The starting design is a nanobody modelled against a peptidase S24/S26A/S26B/S26C domain-containing protein from a Chloroflexota bacterium. Every structure and change in binding described here is a computed estimate, not a measurement.

Target sequence: MLLPLMNAVGAFSWNSELPSGRNPFWIRDEALAGVGLHAGDAVSVDTRAEVRDGDLVVVEIELDGDSVRTARRYFTAGDRVRLEGAGEGVEPLDLAADSVMVMGVIAARLRFRAADDPPVEEPL

Starting binder: QLQLVESGGGLVQAGGSMRLSCAASRNIDDLILGWHRQAPGKQRELVAKIYDDKTNYADSVKGRFTISRDNTKNTVYLQMNSLKVEDTAVYYCAANDVSYGDRYWGQGTQVTVSS

In silico complex, binder last:
């Protein structure tokens, strides 16, 4: 369902229309449905923010030889990272910290307007 | 369009070192960059990846390989030390767009480690 900029990386980018250090990211699952983020929603990710416990983050992790990208609530304990969903039935992930790559902190949701208008950041 | 061009591969003796380079055709600040390898008869596997200042390594290369990047040159590097015959493979540079996850690959560079 969620399509990139019509399959053309570099042909269109909202990075220049968002605040510095912000990247758009499309939610692909229901892991954060409990905080109102559903598959097909877009978020603004702060790539420069220091990650803190309880933050909503976009991560890339390695599972069974594949890179998996997901959005989760982030917690640390020593050299471990716990990635939690928000909602019933979302299984937490407990991973070695060096196997989790944090893409950034979810700072806002994006609302799209008429064609050719940049999206608007809205509070979560 | 993103083009990736690897260089630096070749023949090296076991225990030796080699550095691979990958030049990107555009700014790489907003990309996840990585190296994968494919040995004959095996599936392609992740070797290392880097985003911002964060890195991940395959267990088989930890402590021996280092990924780095120079954003002013739009280039990502793989420094390979203490090479083993098992490191023999075609090494591919890879990049992902952060927003959409579209992946781009270079043509690959052969690394051959002789005993």
């Amino acid at each position: 369902m969620l399509l990139p900029l019509m399959n053309a990386v570099g042909a269109f980018s909202w990075n220049s229309e968002l605040p510095s250090g912000r990247n758009p990211f499309w939610i692909r699952d229901e892991a954060l449905a409990g905080v109102g983020l559903h598959a097909g929603d877009a978020v603004s990710v702060d790539t420069r923010a220091e990650v803190r416990d309880g933050d909503l983050v976009v991560v890339e992790i390695e599972l069974d030889g594949d890179s998996v990208r997901t959005a989760r609530r982030y917690f640390t304990a020593g050299d471990r990272v716990r990635l939690e969903g928000a909602g019933e039935g979302v299984e937490p992930l407990d991973l070695a910290a060096d196997s989790v790559m944090v893409m950034g902190v979810i700072a806002a949701r994006l609302r799209f307007r008429a064609a050719d208008d940049p999206p608007v950041e809205e509070p979560l | 369009q993103l083009q990736l061009v690897e260089s630096g591969g070749g023949l090296v003796q076991a225990g030796g070192s080699m550095r691979l380079s990958c030049a990107a055709s555009r700014n790489i600040d907003d990309l996840i960059l990585g190296w994968h390898r494919q040995a004959p008869g095996k599936q392609r596997e992740l070797v290392a990846k880097i985003y911002d200042d964060k890195t991940n390594y395959a267990d088989s290369v930890k402590g021996r390989f280092t990924i780095s990047r120079d954003n002013t040159k739009n280039t990502v590097y793989l420094q390979m030390n203490s090479l083993k015959v098992e490191d023999t493979a075609v090494y591919y540079c890879a990049a992902n767009d952060v927003s959409y996850g579209d992946r781009y690959w270079g043509q690959g560079t052969q690394v051959t480690v002789s005993s």

Numbering runs sequentially along each chain and follows no antibody scheme. The binder sits against the target's strands, with its Ile32 in CDR1 and Tyr51 in CDR2 covering a hydrophobic patch at target Met101 and Met103. Binder Lys49 forms salt bridges with target Glu60 and Glu62, and framework Lys62 pairs with target Asp98. In CDR3, the backbone of Asp97 and Val98 hydrogen-bonds to target Arg69, while Tyr100 rests on target Leu3 and Trp26. Every swap is made in the binder, starting from the best design so far, called the parent.

## Design 1: Ser99Gly

The predicted effect of Ser99Gly on binding is essentially nil. Ser99 in CDR3 lies against target Pro24 and hydrogen-bonds to its backbone. Glycine gives this up, but the binder shifts and its Lys54 finds the backbone of target Thr47, which may compensate. The parent stays.

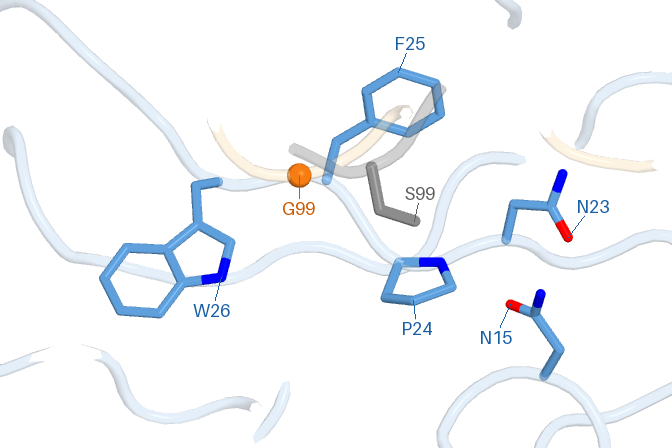
Ser99Gly, with the old side chain in gray, the new residue in orange, and target residues including Pro24, Phe25 and Trp26 in blue. These views use one predicted model apiece and draw its polar contacts as dashes; the text goes by what most predictions agree on, which may be fewer bonds.

## Design 2: Ile32Tyr

The Ile32Tyr variant's affinity is estimated to be lower than the parent's. Isoleucine rests on target Met103, whereas the variant cannot be placed reliably. A large ring may fit this spot poorly, though there are no contacts to confirm it. Isoleucine is kept.

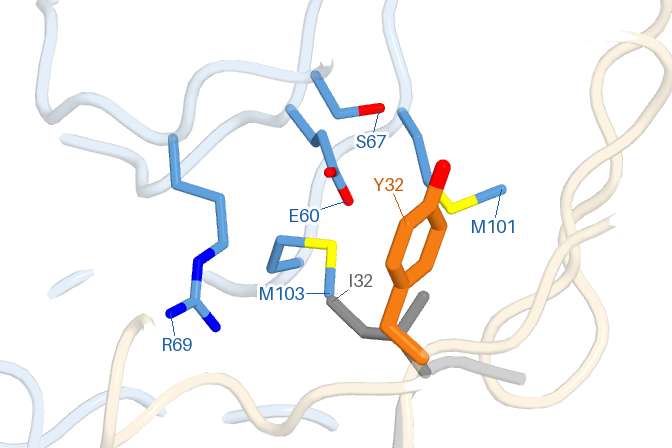
Ile32Tyr beside target Glu60, Arg69, Met101 and Met103.

## Design 3: Gly101Tyr

Once Gly101Tyr is made, the binder is expected to grip the target more tightly. Glycine in CDR3 only grazes target Arg69, while tyrosine packs against it, plausibly because an aromatic ring suits arginine's flat, charged end. Next door, binder Tyr100 leaves target Trp26 and Arg28 and picks up Met6. This design becomes the parent.

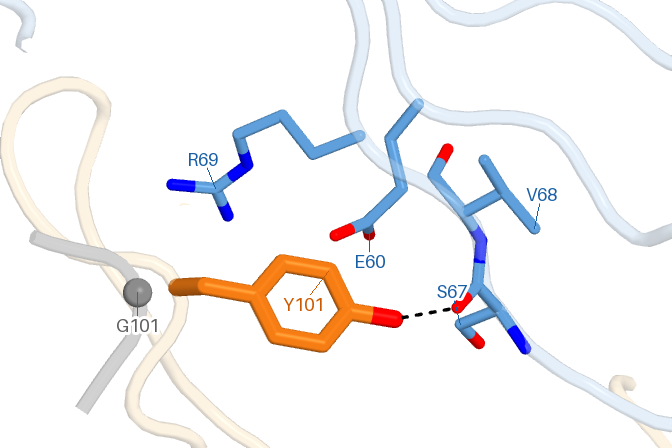
Gly101Tyr with target Glu60, Ser67, Val68 and Arg69.

## Design 4: Ile50Met

Carrying Ile50Met, the binder is predicted to attach about as firmly as before. Either side chain at this CDR2 position only brushes target Met101, so the swap probably has little to act on. It is not carried forward.

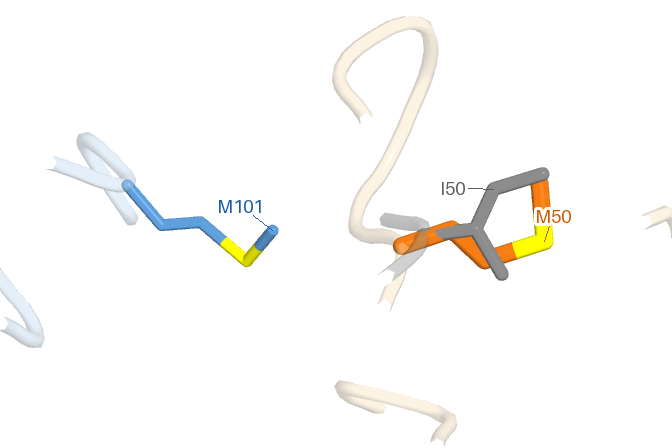
Ile50Met near target Met101.

## Design 5: Lys54Ile, Tyr100Val, Tyr101Gly

Together, Lys54Ile, Tyr100Val and Tyr101Gly send predicted binding sharply downward. In the parent, Tyr100 lies on target Leu5, Met6 and Phe12, Tyr101 lies on target Arg69, and Lys54 makes little contact. The variant has no dependable pose. Stripping both rings from CDR3 is a plausible cause, but the swaps cannot be separated, and none is kept.

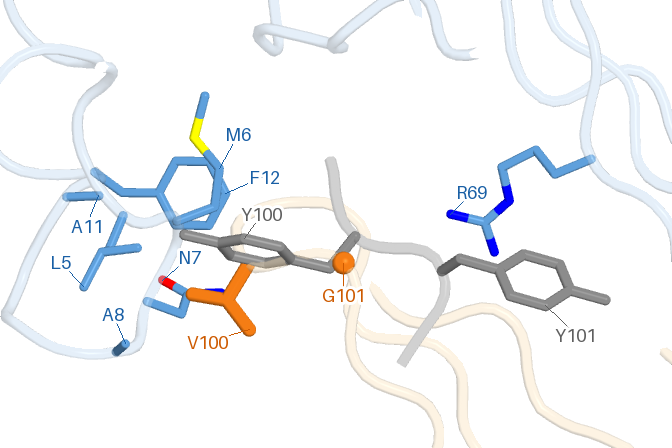
Tyr100Val and Tyr101Gly laid onto the parent's pose, near target Leu5, Met6, Phe12 and Arg69.

## Design 6: Ile32Leu, Ser99Phe

With Ile32Leu and Ser99Phe, estimated affinity is higher than the parent's. Where serine met only target Pro24, phenylalanine nestles among Phe12, Pro24, Phe25 and Trp26, and its backbone hydrogen-bonds to Trp26. Binder Leu32 touches target Met103 more lightly than isoleucine did. The pose shifts, and binder Tyr51 gains target Asn23 and Phe25.

Burying a ring among aromatic neighbours is the likeliest benefit, although neither swap is tested alone. Both pass into the new parent.

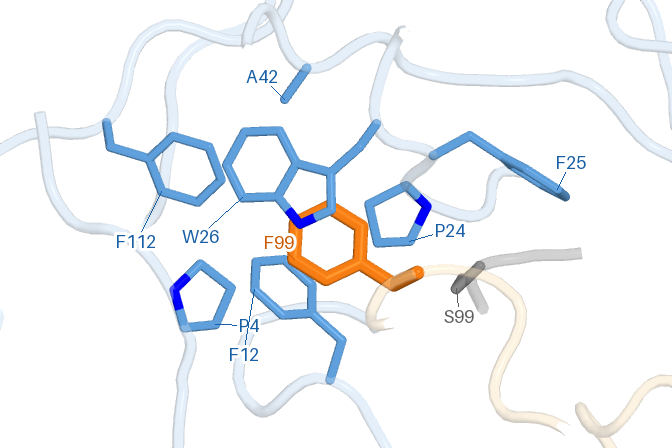
Ser99Phe with target Phe12, Pro24, Phe25 and Trp26.

## Design 7: Tyr51Ile, Asn56Val, Tyr101Arg

After Tyr51Ile, Asn56Val and Tyr101Arg, the modelled grip is far looser. The parent's Tyr51 hydrogen-bonds to target Asn23 and leans on Phe25, Thr47 and Met103, while its Asn56 bonds to the backbone of target Asp98. Aliphatic side chains cannot make these bonds, and the new arginine might be repelled by target Arg28 and Arg69. With no trustworthy pose, these remain inferences. The parent stands.

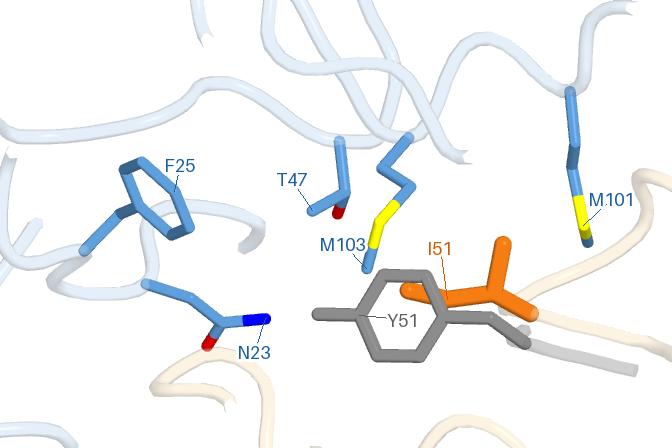
Tyr51Ile beside target Asn23, Phe25, Thr47 and Met103.

## Design 8: Asp52Tyr, Lys54Arg, Tyr100Ser

Carrying Asp52Tyr, Lys54Arg and Tyr100Ser, the binder is predicted to attach far more firmly. In CDR2, aspartate hardly reached target Thr47, but tyrosine lies against it and hydrogen-bonds to target Asn23. Lysine bonded to the target backbone at Thr47; arginine, with its broader array of donors, bonds at Ala49 and Met103 and rests on Met101. In CDR3, serine gives up tyrosine's contact with target Ala8, while binder Asn96 gains a bond to target Arg69.

The fuller CDR2 fit probably outweighs the lost packing, though no single swap can claim the gain. This design becomes the parent.

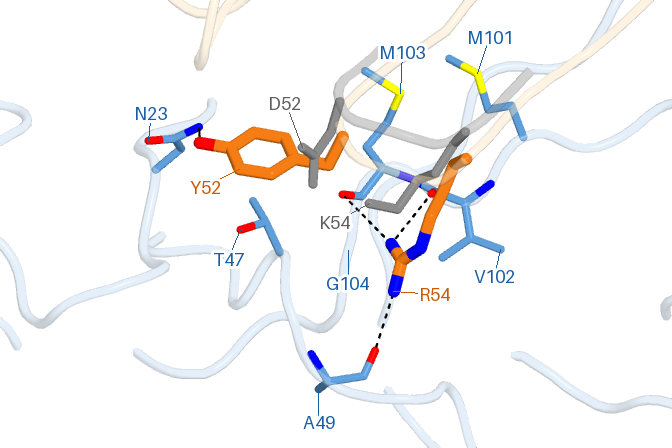
Lys54Arg and Asp52Tyr with target Asn23, Thr47, Ala49, Met101 and Met103.

## Design 9: Tyr52His, Phe99Met, Tyr101Glu

Tyr52His, Phe99Met and Tyr101Glu leave predicted binding about level. Histidine keeps target Thr47 but loses Asn23, and methionine holds target Trp14 and Pro24 while covering less of the aromatic cluster. Glutamate trades target Arg69 for packing on Trp26 and a salt bridge with Arg28, which may offset those losses. The parent is unchanged.

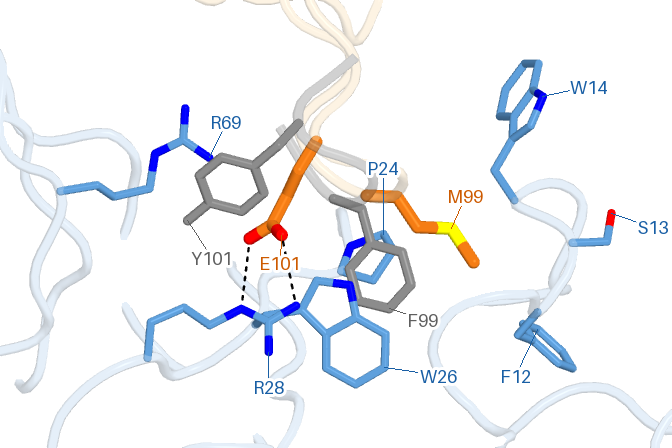
Phe99Met and Tyr101Glu with target Trp14, Pro24, Trp26, Arg28 and Arg69.

## Design 10: Arg54Leu, Thr55Tyr, Tyr101Trp

The affinity of the Arg54Leu, Thr55Tyr and Tyr101Trp variant is estimated to be far below the parent's. Leucine cannot reproduce arginine's bonds to the target backbone. The other swaps add bulk, one at the fringe of target Met101 and one beside target Arg28 and Arg69. No reliable placement emerges to show which matters most, and all are dropped.

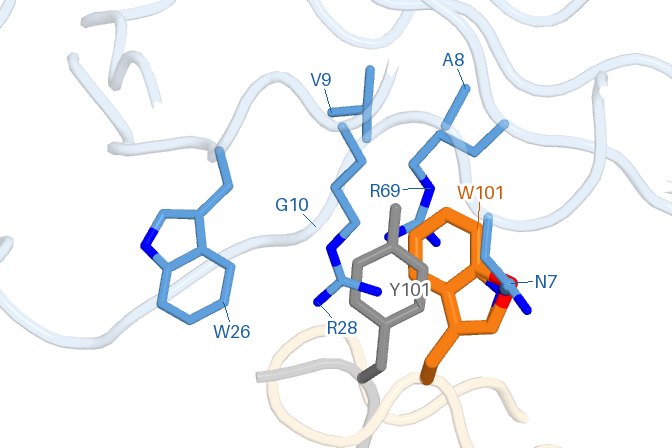
Tyr101Trp near target Trp26, Arg28 and Arg69.

## Design 11: Leu31Gln, Tyr52Trp, Asp97Thr

Once Leu31Gln, Tyr52Trp and Asp97Thr are made, the binder is expected to hold on much more loosely. Glutamine in CDR1 loses leucine's hydrophobic contact with target Phe12. Tryptophan meets target Arg48 in place of Asn23 and Thr47, and binder Tyr51 loses target Asn23 and Phe25. A new backbone bond from binder Thr97 to target Arg69 apparently cannot repay this. The parent stays.

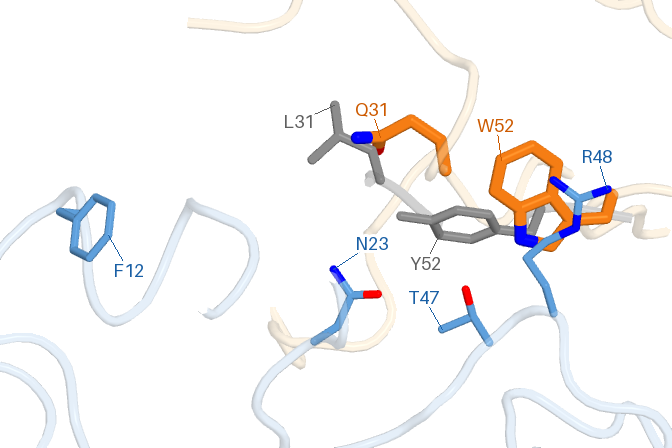
Tyr52Trp and Leu31Gln with target Phe12, Asn23, Thr47 and Arg48.

## Design 12: Tyr101Asn

With Tyr101Asn, the binder is predicted to attach with roughly equal firmness. Tyrosine lies against target Arg28 and Arg69 and hydrogen-bonds to the latter, whereas asparagine simply bonds to Arg28. In this parent, a polar contact seems able to stand in for the ring. Tyrosine is retained.

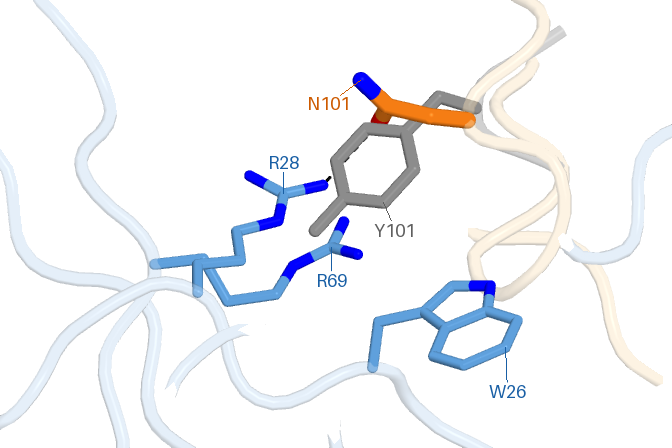
Tyr101Asn beside target Trp26, Arg28 and Arg69.

## Design 13: Leu31Ile, Tyr52Thr

Leu31Ile and Tyr52Thr move predicted binding downward. Isoleucine, branched closer to the backbone, does not maintain leucine's contact with target Phe12. Threonine still meets target Thr47 but seems too short to bond to Asn23, which binder Asp30 now does. Either loss could explain the decline, and neither swap is kept.

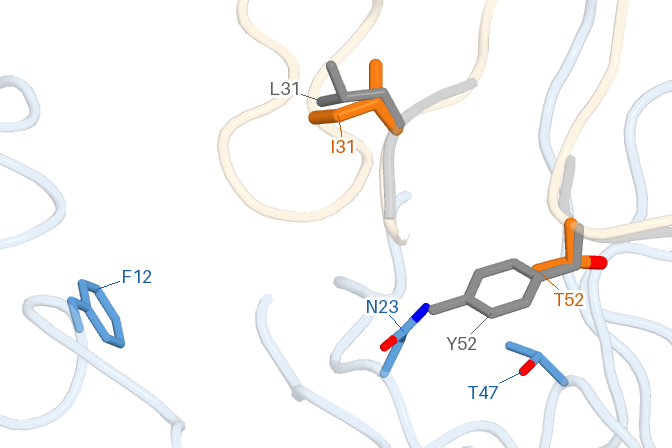
Tyr52Thr and Leu31Ile with target Phe12, Asn23 and Thr47.

## Design 14: Val98Leu, Phe99Ser, Ser100Gly

For Val98Leu, Phe99Ser and Ser100Gly, estimated affinity is far lower than the parent's. Leucine preserves valine's contact with target Phe25 and its backbone bond to Arg69, and binder position 100 has little contact either way. Ser99, however, leaves the aromatic cluster for target Gly10, and the binder shifts. Losing the ring probably matters most, though a more flexible CDR3 could contribute. The parent stands.

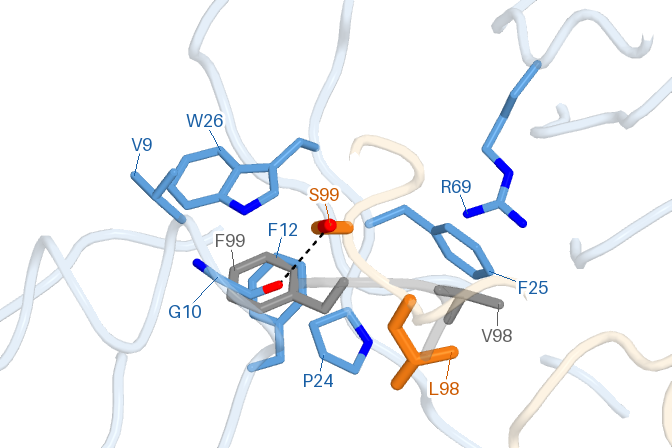
Phe99Ser and Val98Leu with target Gly10, Pro24, Phe25, Trp26 and Arg69.

## Design 15: Leu32Pro, Val98Tyr, Asp102Lys

After Leu32Pro, Val98Tyr and Asp102Lys, the computed grip is much weaker. Proline loses leucine's packing on target Met101 and Met103. Tyrosine keeps target Phe25 and bonds to Asn23, but forfeits valine's packing and backbone bond with Arg69. Binder position 102 makes no lasting contact before or after, so the other swaps are the likelier causes. None is adopted.

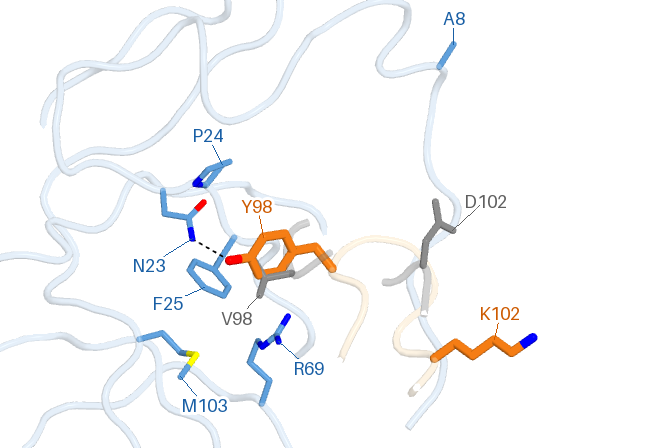
Val98Tyr and Asp102Lys with target Ala8, Asn23, Phe25 and Arg69.

## Design 16: Asp30Gly, Tyr101Leu

Carrying Asp30Gly and Tyr101Leu, the binder is expected to attach less firmly. Glycine in CDR1 loses most of aspartate's contact with target Asn23. Leucine only skims target Arg28 and Arg69, perhaps because it offers them neither a ring nor a polar group. The share of each swap is unknown, and the parent remains.

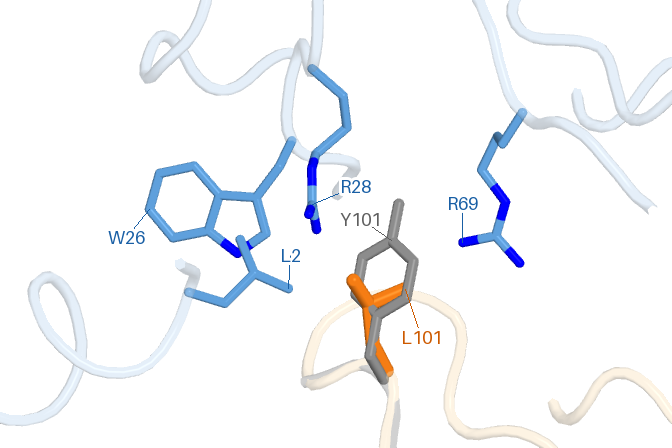
Tyr101Leu near target Trp26, Arg28 and Arg69.

## Design 17: Leu32His, Arg54Thr

Leu32His and Arg54Thr bring a steep fall in predicted binding. The parent's Leu32 covers target Met101 and Met103, where a polar ring may be unwelcome. Threonine probably lacks arginine's reach to the target backbone at Ala49 and Met103. The variant settles into no credible pose, so neither idea can be checked, and it is set aside.

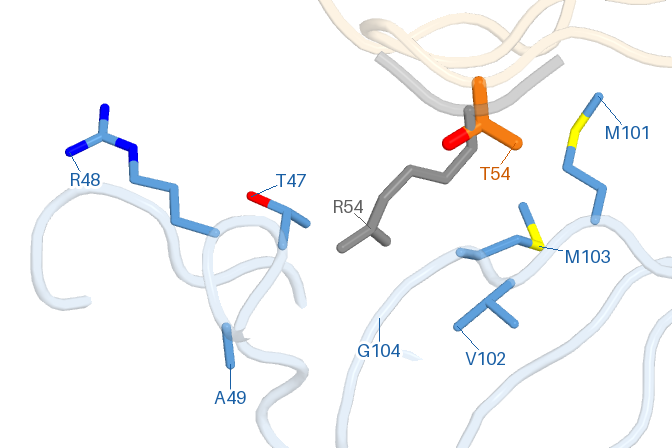
Arg54Thr beside target Thr47, Ala49, Met101 and Met103.

## Design 18: Tyr52Asp, Asp102Gly

The Tyr52Asp and Asp102Gly variant's affinity is estimated to be far lower than the parent's. Aspartate loses tyrosine's bond to target Asn23, yet hydrogen-bonds to Thr47 and forms a salt bridge with Arg48. Binder position 102 still has no steady partner. The pose shifts, breaking the links from binder Lys49 to target Ser67 and from binder Lys62 to target Asp98. An attractive local pairing may thus come at the expense of the wider fit. The parent is kept.

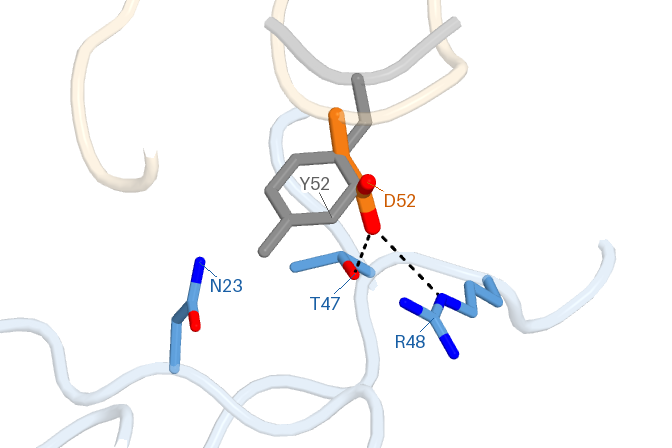
Tyr52Asp with target Asn23, Thr47 and Arg48.

## What this target wants

Design 8 is the best overall and is predicted to bind far better than the start. It carries Ile32Leu, Asp52Tyr, Lys54Arg, Ser99Phe, Tyr100Ser and Gly101Tyr.

Final binder: QLQLVESGGGLVQAGGSMRLSCAASRNIDDLLLGWHRQAPGKQRELVAKIYYDRTNYADSVKGRFTISRDNTKNTVYLQMNSLKVEDTAVYYCAANDVFSYDRYWGQGTQVTVSS

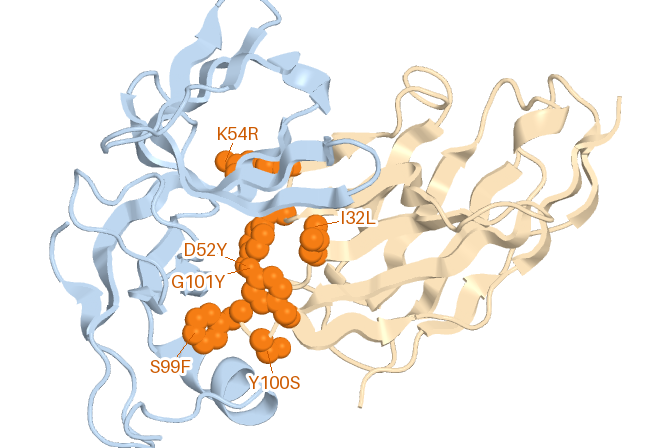
The whole final complex, with the target pale blue, the binder pale orange, and side chains that differ from the start as orange spheres.

The final interface is modelled with confidence, although most preferences are inferred from swaps made in groups. In CDR2, the predictions favor tyrosines at 51 and 52, which combine packing with hydrogen bonds to target Asn23, and arginine at 54 to reach the target backbone. Binder Lys49 and Lys62, never varied, meet the target's acidic Glu60, Glu62 and Asp98. In CDR1, leucines at 31 and 32 suit target Phe12 and the methionine patch, respectively.

In CDR3, the predictions favor valine at 98, with its backbone bonded to target Arg69, and a large hydrophobic residue such as phenylalanine at 99, against target Pro24 and its aromatic neighbours. Position 101 wants a partner for the target's arginines: tyrosine serves, asparagine does about as well, and glutamate is tolerated in combination. Position 100 can be small once these are in place.

The predictions argue against a ring at binder position 32, a short side chain at 54, and removing the hydrophobic bulk at 99. They also disfavor designs with tryptophan, threonine or aspartate at 52, and those that gain a local contact while unsettling the rest of the interface.